Changing a nanobody against a Bacillota redox-active protein

The target, a redox-active protein from Bacillota: MKELIKEKAGSYFAQGNNCCQGVLMAANDVWHLEISRDVIDAAFFMREGMASGCSCGALVGMEMTLGLLLKKKGIPYQKEHAKALHDAFVKTFGSSCCRVLRKKQGLLERTTQKGCRRITAETAGILYDFITEIGGDPRR

The starting nanobody, numbered sequentially along its chain: EVQLVESGGGQVETGGSLRLSCQASGSTSSIYRMAWFRQRPGKEREFVATISRRYGLATYGSSVKGRFTISRDNAKSTVYLQMNSLKPEDTAVYYCYADLRKSESWGQGTQVTVSS

Predicted complex (target, then binder):
Amino acid sequence: MKELIKEKAGSYFAQGNNCCQGVLMAANDVWHLEISRDVIDAAFFMREGMASGCSCGALVGMEMTLGLLLKKKGIPYQKEHAKALHDAFVKTFGSSCCRVLRKKQGLLERTTQKGCRRITAETAGILYDFITEIGGDPRR
Amino acid sequence: EVQLVESGGGQVETGGSLRLSCQASGSTSSIYRMAWFRQRPGKEREFVATISRRYGLATYGSSVKGRFTISRDNAKSTVYLQMNSLKPEDTAVYYCYADLRKSESWGQGTQVTVSS
Repeated sequence: MKELIKEKAGSYFAQGNNCCQGVLMAANDVWHLEISRDVIDAAFFMREGMASGCSCGALVGMEMTLGLLLKKKGIPYQKEHAKALHDAFVKTFGSSCCRVLRKKQGLLERTTQKGCRRITAETAGILYDFITEIGGDPRR
Repeated sequence: EVQLVESGGGQVETGGSLRLSCQASGSTSSIYRMAWFRQRPGKEREFVATISRRYGLATYGSSVKGRFTISRDNAKSTVYLQMNSLKPEDTAVYYCYADLRKSESWGQGTQVTVSS
């Protein structure tokens, strides 16, 4: 399941969706969240850190998905969930900002967006591991 | 295999406290999270609290948040549930749970009864 959600997130990104949408759509497929089209459309401007270099759209999509999963499972708000997931992203990639993450990419990766596809896929993997660890997986 | 043994249940007055323990034995290194569930009379089993191994992060159900605390002693493979400010609606059989990724293990349950 982890590799499946990663593959789906990367694929949705490659189909022209942004990283935020890619994470949301992949999670929707794997966990059957019934995410409305309006939620996907609301993520429209999360591209390239809201065109300002921060925050990374994949991170935003991951946090939005956490909220949907925990709400569905009936788990009340805990700021520690949001912070821990954010920090897992930063530990993995070194920053929460697109401009920093893009600087770490080679020129070819930046111009073909392969680096952002990889970030989108890996972000879905981080979300999967986190949800499993905190008992938020609706299928379990 | 992992086997779970609960202890610490009993009868207590409203407003009182109890501390449940769950000791895991067997292939305990395979456990990546432990949790407590409960089954109230006439109700389905419901989530109470969980604690993750990787993040050390406690997660609580809405009915117990602020009153119950889950903790873990890794050296003893033991998980605790400190239950404070108990109410009659907390009366239930409390089950320990261990998640091993491909399988799960449940304890036999321990009765908690909160009198008015």

All structures and changes in binding described here come from computation, not measurement.

Q: Step 1 changes the binder's R to D at position 33 in CDR1, and R to V at 53 and Y to R at 55 in CDR2. R33 hydrogen-bonds to the target's T132 backbone and touches G135, the R53 backbone bonds to target E133, and Y55 lies against target F130 and E133. How does the variant fare?

A: It ranks worse, with no reliable placement on the target. Losing the R33 bond or the aromatic contact may matter. The starting design remains the parent, the best so far on which each step builds.

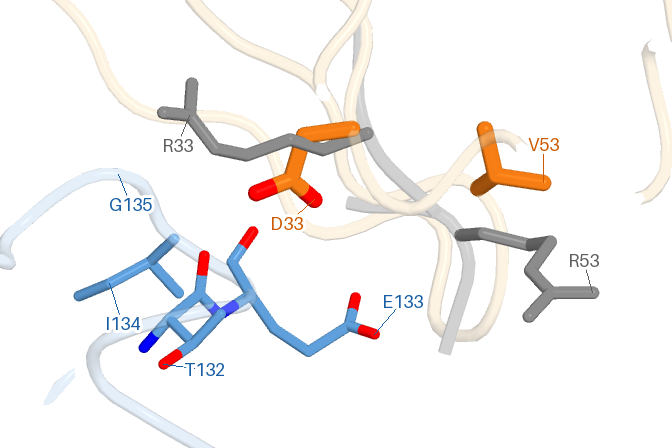
R to D at 33 and R to V at 53, laid onto the parent's pose near target T132 to G135, with old side chains gray, new ones orange and target residues blue. Each close-up shows one of several predicted models, with close polar atoms joined by dashes; the text follows the consensus of the predictions, so the two can differ.

Q: Step 2 changes Y to L at position 32, R to Y at 33 and D to R at 99 in CDR3. Y32 touches target T132 and E133 and hydrogen-bonds to R140, R33 meets T132 and G135, and D99 forms a salt bridge with R140. What follows?

A: The variant ranks better and becomes the parent. L32 touches target E133, Y33 covers I134 and G135, and binder T50 gains a bond to the I134 backbone. Binder R54 moves its salt bridge from target D129 to E133. Better contact around I134 may outweigh placing R99 beside the like-charged R140, though no change is isolated.

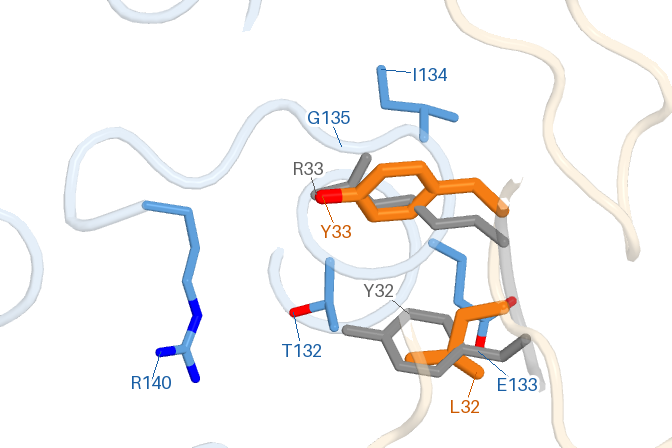
R to Y at 33 and Y to L at 32, with target T132 to G135 and R140.

Q: Step 3 changes T to K at position 50, S to T at 52 and A to K at 58, all in CDR2. T50 and S52 meet target I134, and the A58 backbone bonds to target Q78. What do larger residues do here?

A: They rank far worse, and no dependable complex emerges. Crowding near I134 is a plausible cause.

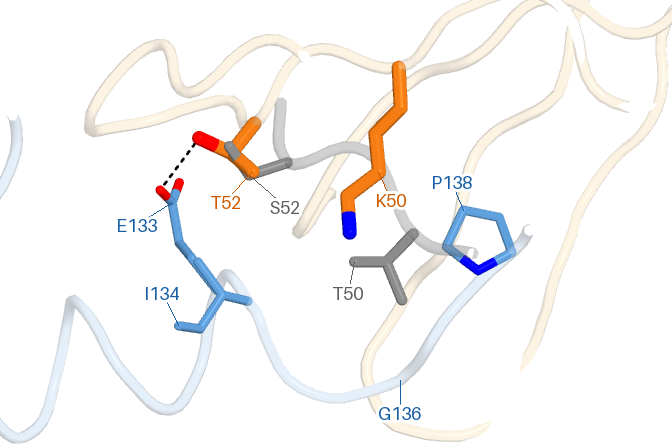
S to T at 52 and T to K at 50, near target E133 and I134.

Q: Step 4 changes R to H at position 54, Y to R at 55 and L to K at 57. R54 pairs with target E133, Y55 touches F130 and E133, and L57 touches E80, H81 and F130. How does this compare?

A: Far worse is the ranking, and the binding mode is uncertain. Two positive charges may suit the greasy F130 surface poorly, and histidine is unlikely to sustain the salt bridge.

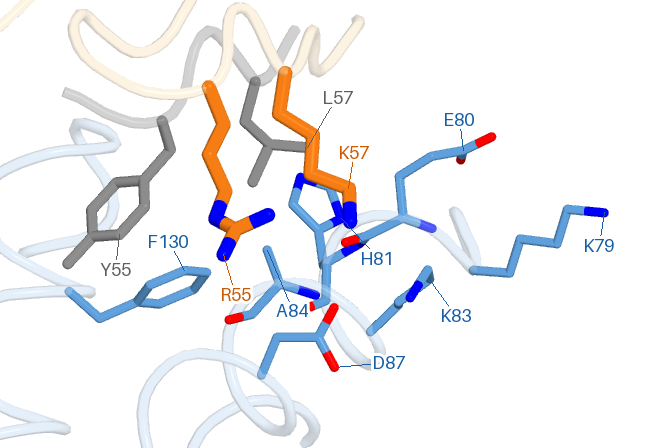
L to K at 57 and Y to R at 55, laid onto the parent's pose near target E80, H81 and F130.

Q: Step 5 changes Y to E at position 33, Y to R at 55 and L to S at 57. The old residues cover target I134 and G135, F130 and E133, and E80, H81 and F130, respectively. What is the effect?

A: This variant ranks far worse and cannot be placed with confidence. It probably gives up too much nonpolar contact.

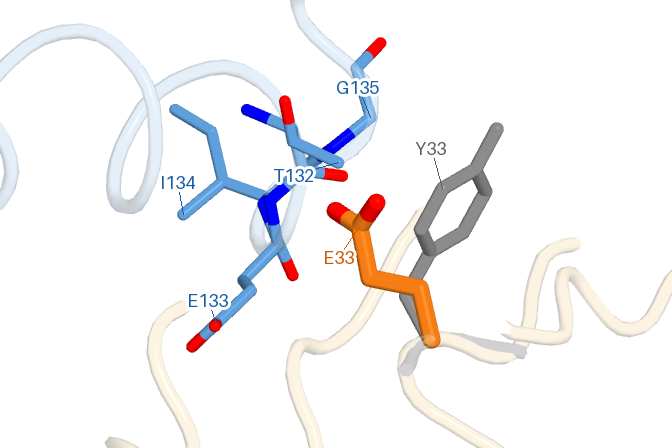
Y to E at 33, laid onto the parent's pose beside target T132 to G135.

Q: Step 6 changes only Y to W at position 55, where tyrosine rests against target F130 and E133. What does a larger ring do?

A: It ranks about the same, so the parent stays. W55 keeps F130, reaches target A88 and hydrogen-bonds to E133, while binder Y33 loses target I134. Gains and losses may cancel.

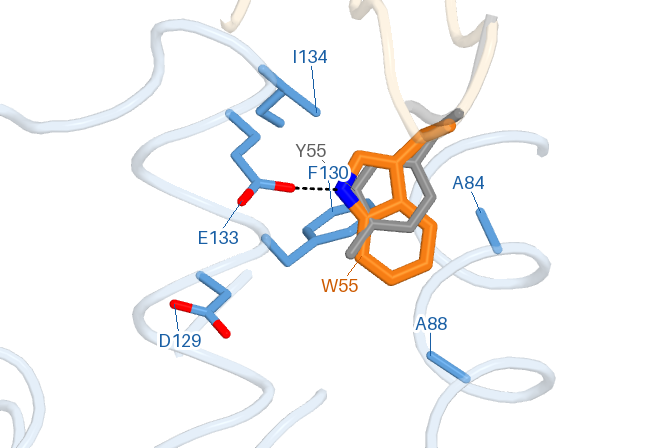
Y to W at 55, near target A88, F130 and E133.

Q: Step 7 changes L to K at position 32, Y to K at 33 and R to W at 99. L32 touches target E133, Y33 touches I134 and G135, and R99 lies against R140. Where does this leave the design?

A: It ranks roughly level, and the parent is kept. The binder shifts: K32 still touches target E133, K33 bonds to the T132 and G135 backbones, and W99 meets T132. Framework F37 gains target D137 to R139, perhaps offsetting the lost backbone bonds with I134 and Q78.

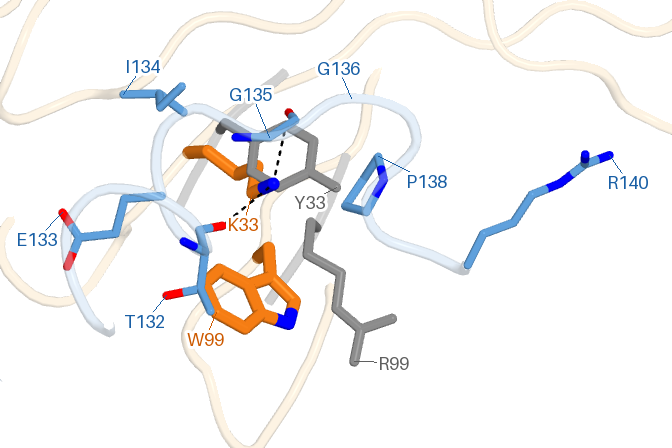
Y to K at 33 and R to W at 99, near target T132 to G136, P138 and R140.

Q: Step 8 changes Y to K at position 33, Y to P at 55 and R to T at 99. Y33 covers target I134 and G135, Y55 meets F130 and E133, and R99 neighbors R140. What happens?

A: The design ranks far worse, without a trustworthy pose. Since K33 is tolerated in step 7, suspicion falls more on T99 or on P55, which removes an aromatic ring and constrains the loop.

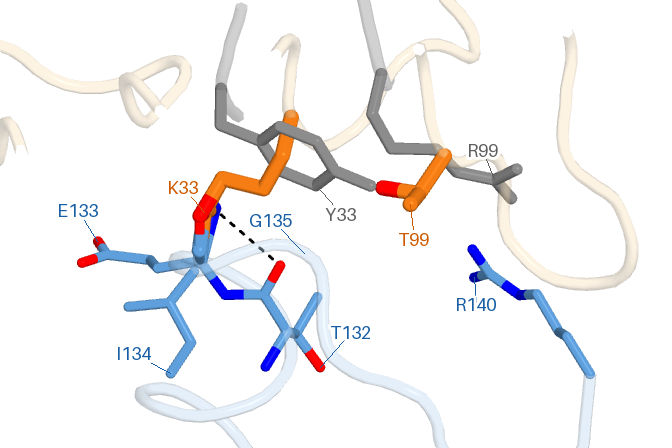
Y to K at 33 and R to T at 99, near target T132 to G135 and R140.

Q: Step 9 changes S to T at position 52, R to M at 99 and R to K at 101. S52 touches target I134, R99 sits by R140, and R101 forms a salt bridge with E133. How do these fare together?

A: They rank far worse, leaving the placement unresolved. T52 also appears in step 3, hinting at limited room beside I134, but it is never tried alone.

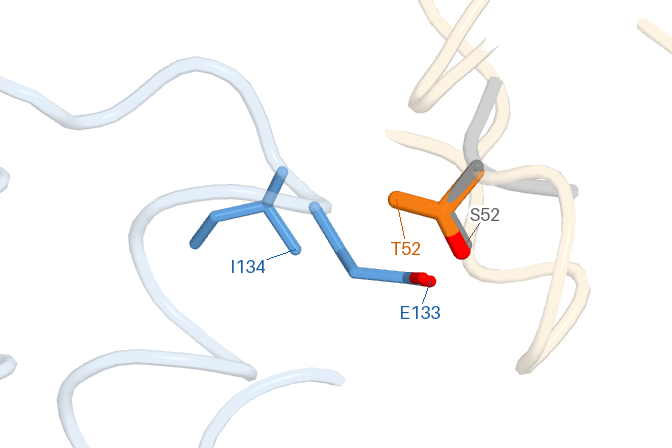
S to T at 52, beside target E133 and I134.

Q: Step 10 changes just L to V at position 57, where leucine touches target E80, H81 and F130. What does a shorter side chain do?

A: Valine ranks better and is carried forward. It touches only H81, and binder Y33 loses target I134, but framework F47 gains target I75 and framework K65 gains Q78. The smaller residue may let the framework settle closer to this target loop.

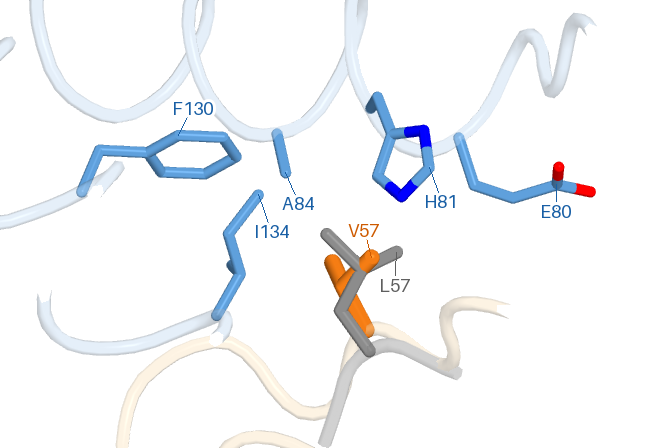
L to V at 57, near target E80, H81 and F130.

Q: Step 11 changes Y to L at position 33, R to N at 54 and A to L at 58. Y33 touches target E133 and G135, R54 pairs with E133, and the A58 backbone bonds to Q78. What results?

A: The ranking is far worse, with no convincing complex. Removing both a broad ring and a salt bridge near E133 could be responsible.

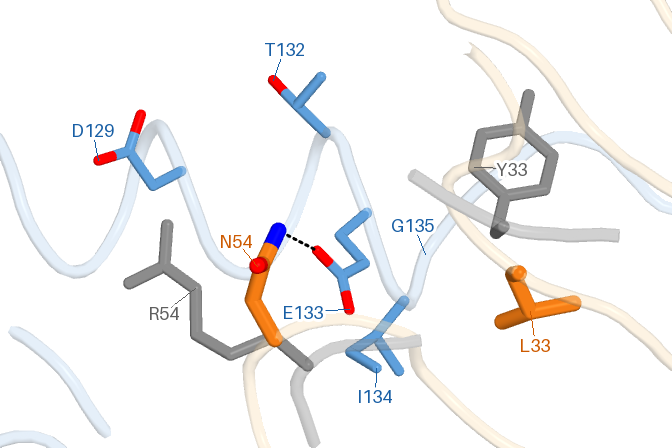
Y to L at 33 and R to N at 54, near target D129 and T132 to G135.

Q: Step 12 changes only L to T at position 32, which touches target E133. How does threonine compare?

A: It ranks far worse. T32 still touches E133, but binder F47 loses target I75 and binder S52 loses target I134. The binder may sit less snugly, though the local contacts do not explain so large a drop.

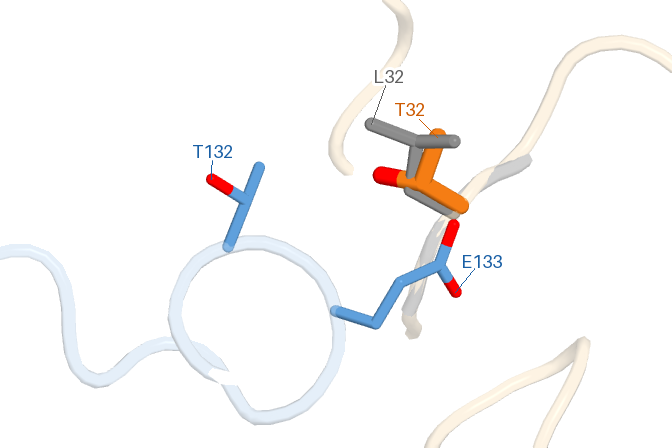
L to T at 32, beside target T132 and E133.

Q: Step 13 changes only R to K at position 54, the salt-bridge partner of target E133. How does a different positive residue fare?

A: Lysine ranks worse. K54 touches E133, as binder S52 now does, but the salt bridge is gone. Arginine's longer reach and forked tip probably suit this carboxylate better.

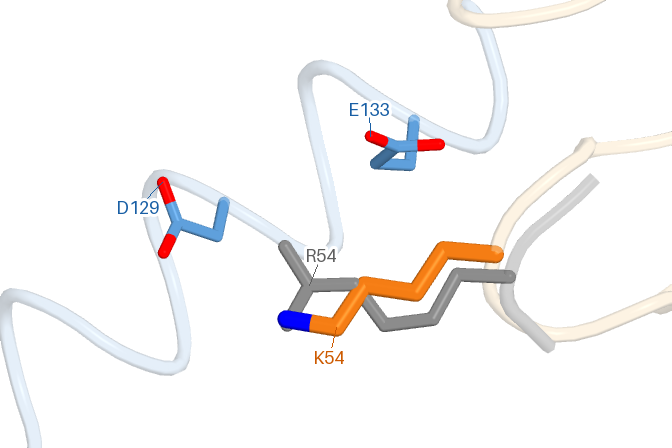
R to K at 54, with target D129 and E133.

Q: Step 14 changes L to F at position 32, S to G at 52 and Y to H at 55. L32 touches target E133, S52 touches I134, and Y55 meets F130 and E133. What is the outcome?

A: The trio ranks far worse, and its pose is unreliable. Glycine and histidine may leave I134 and F130 less well covered.

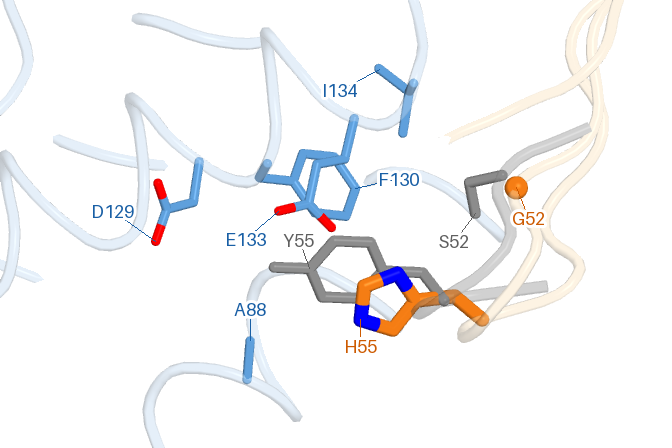
Y to H at 55 and S to G at 52, laid onto the parent's pose near target F130, E133 and I134.

Q: Step 15 changes Y to W at position 55, A to N at 58 and T to S at 59. Y55 meets target F130 and E133, the A58 backbone bonds to Q78, and T59 touches I75 and H81, hydrogen-bonding to the latter. How does this set fare?

A: It ranks better and becomes the parent. W55 spreads across target A88, D129, F130, E133 and I134, bonding to E133. N58 and S59 keep the bonds to Q78 and H81, although binder Y60 loses its own to Q78. Binder Y33 regains target I134, and binder F47 reaches target K73. Tryptophan alone makes little difference in step 6, so its wider contact may depend on V57 or its other new neighbors.

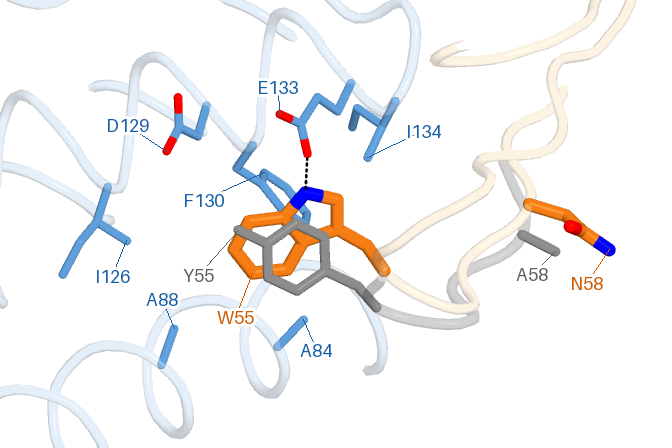
Y to W at 55 and A to N at 58, with target A88, D129, F130, E133 and I134.

Q: Step 16 changes R to Y at position 54, N to F at 58 and S to D at 59. R54 now pairs with both target D129 and E133, the N58 backbone bonds to Q78, and S59 touches I75 and bonds to H81. What comes of this?

A: The variant ranks far worse and finds no secure placement. Tyrosine cannot form those salt bridges, and a charge beside I75 may add to the cost.

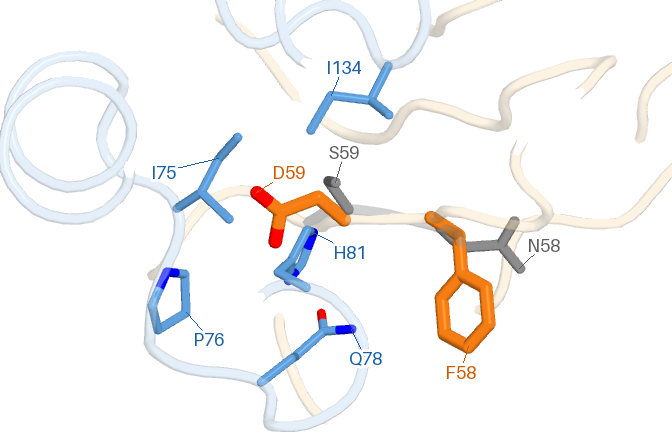
S to D at 59 and N to F at 58, laid onto the parent's pose near target I75, Q78 and H81.

Q: Step 17 changes L to N at position 32, Y to K at 33 and V to R at 57. L32 touches target E133, Y33 spans T132 to G135, and V57 rests on H81. How does it rank?

A: Far worse, with no clear binding mode. Arginine may be too bulky beside H81, and N32 echoes the short polar residue of step 12.

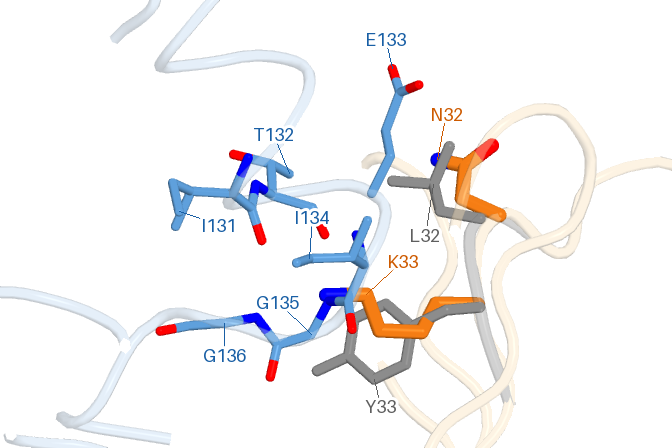
Y to K at 33 and L to N at 32, laid onto the parent's pose near target I131 to G136.

The best design is that of step 15, which also carries the changes from steps 2 and 10. It ranks far better than the start and has a confidently predicted interface. Its sequence is: EVQLVESGGGQVETGGSLRLSCQASGSTSSILYMAWFRQRPGKEREFVATISRRWGVNSYGSSVKGRFTISRDNAKSTVYLQMNSLKPEDTAVYYCYARLRKSESWGQGTQVTVSS

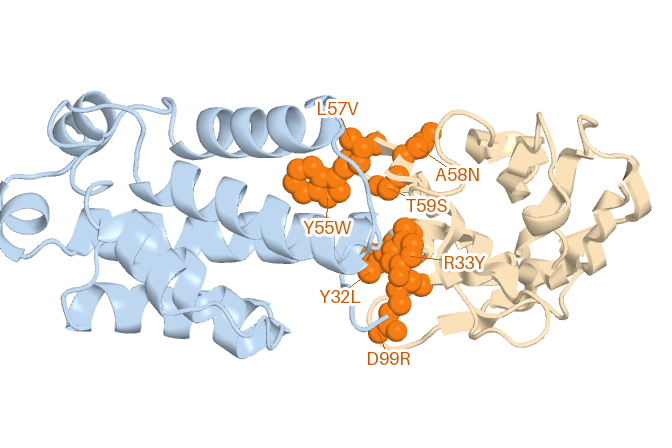
The whole final complex, with the target pale blue, the binder pale orange and side chains that differ from the start as orange spheres.

Against the target's helix from D129 to I134, the predictions favor binder arginine at 54 to pair with D129 and E133, a large aromatic at 55 over F130, and leucine at 32 with tyrosine at 33. Small T50 and S52 fit beside target I134. Against the target's K73 to H81 stretch, they favor compact valine at 57, a backbone bond from 58 to Q78 and a small hydroxyl residue at 59 for H81, supported by framework F47, S62 and K65.

The clearest predicted changes to avoid are threonine at binder position 32 and lysine at 54, each tried alone. Charged residues at 55 or 57 and larger ones at 50 or 52 also look unfavorable, though that evidence comes only from combined changes.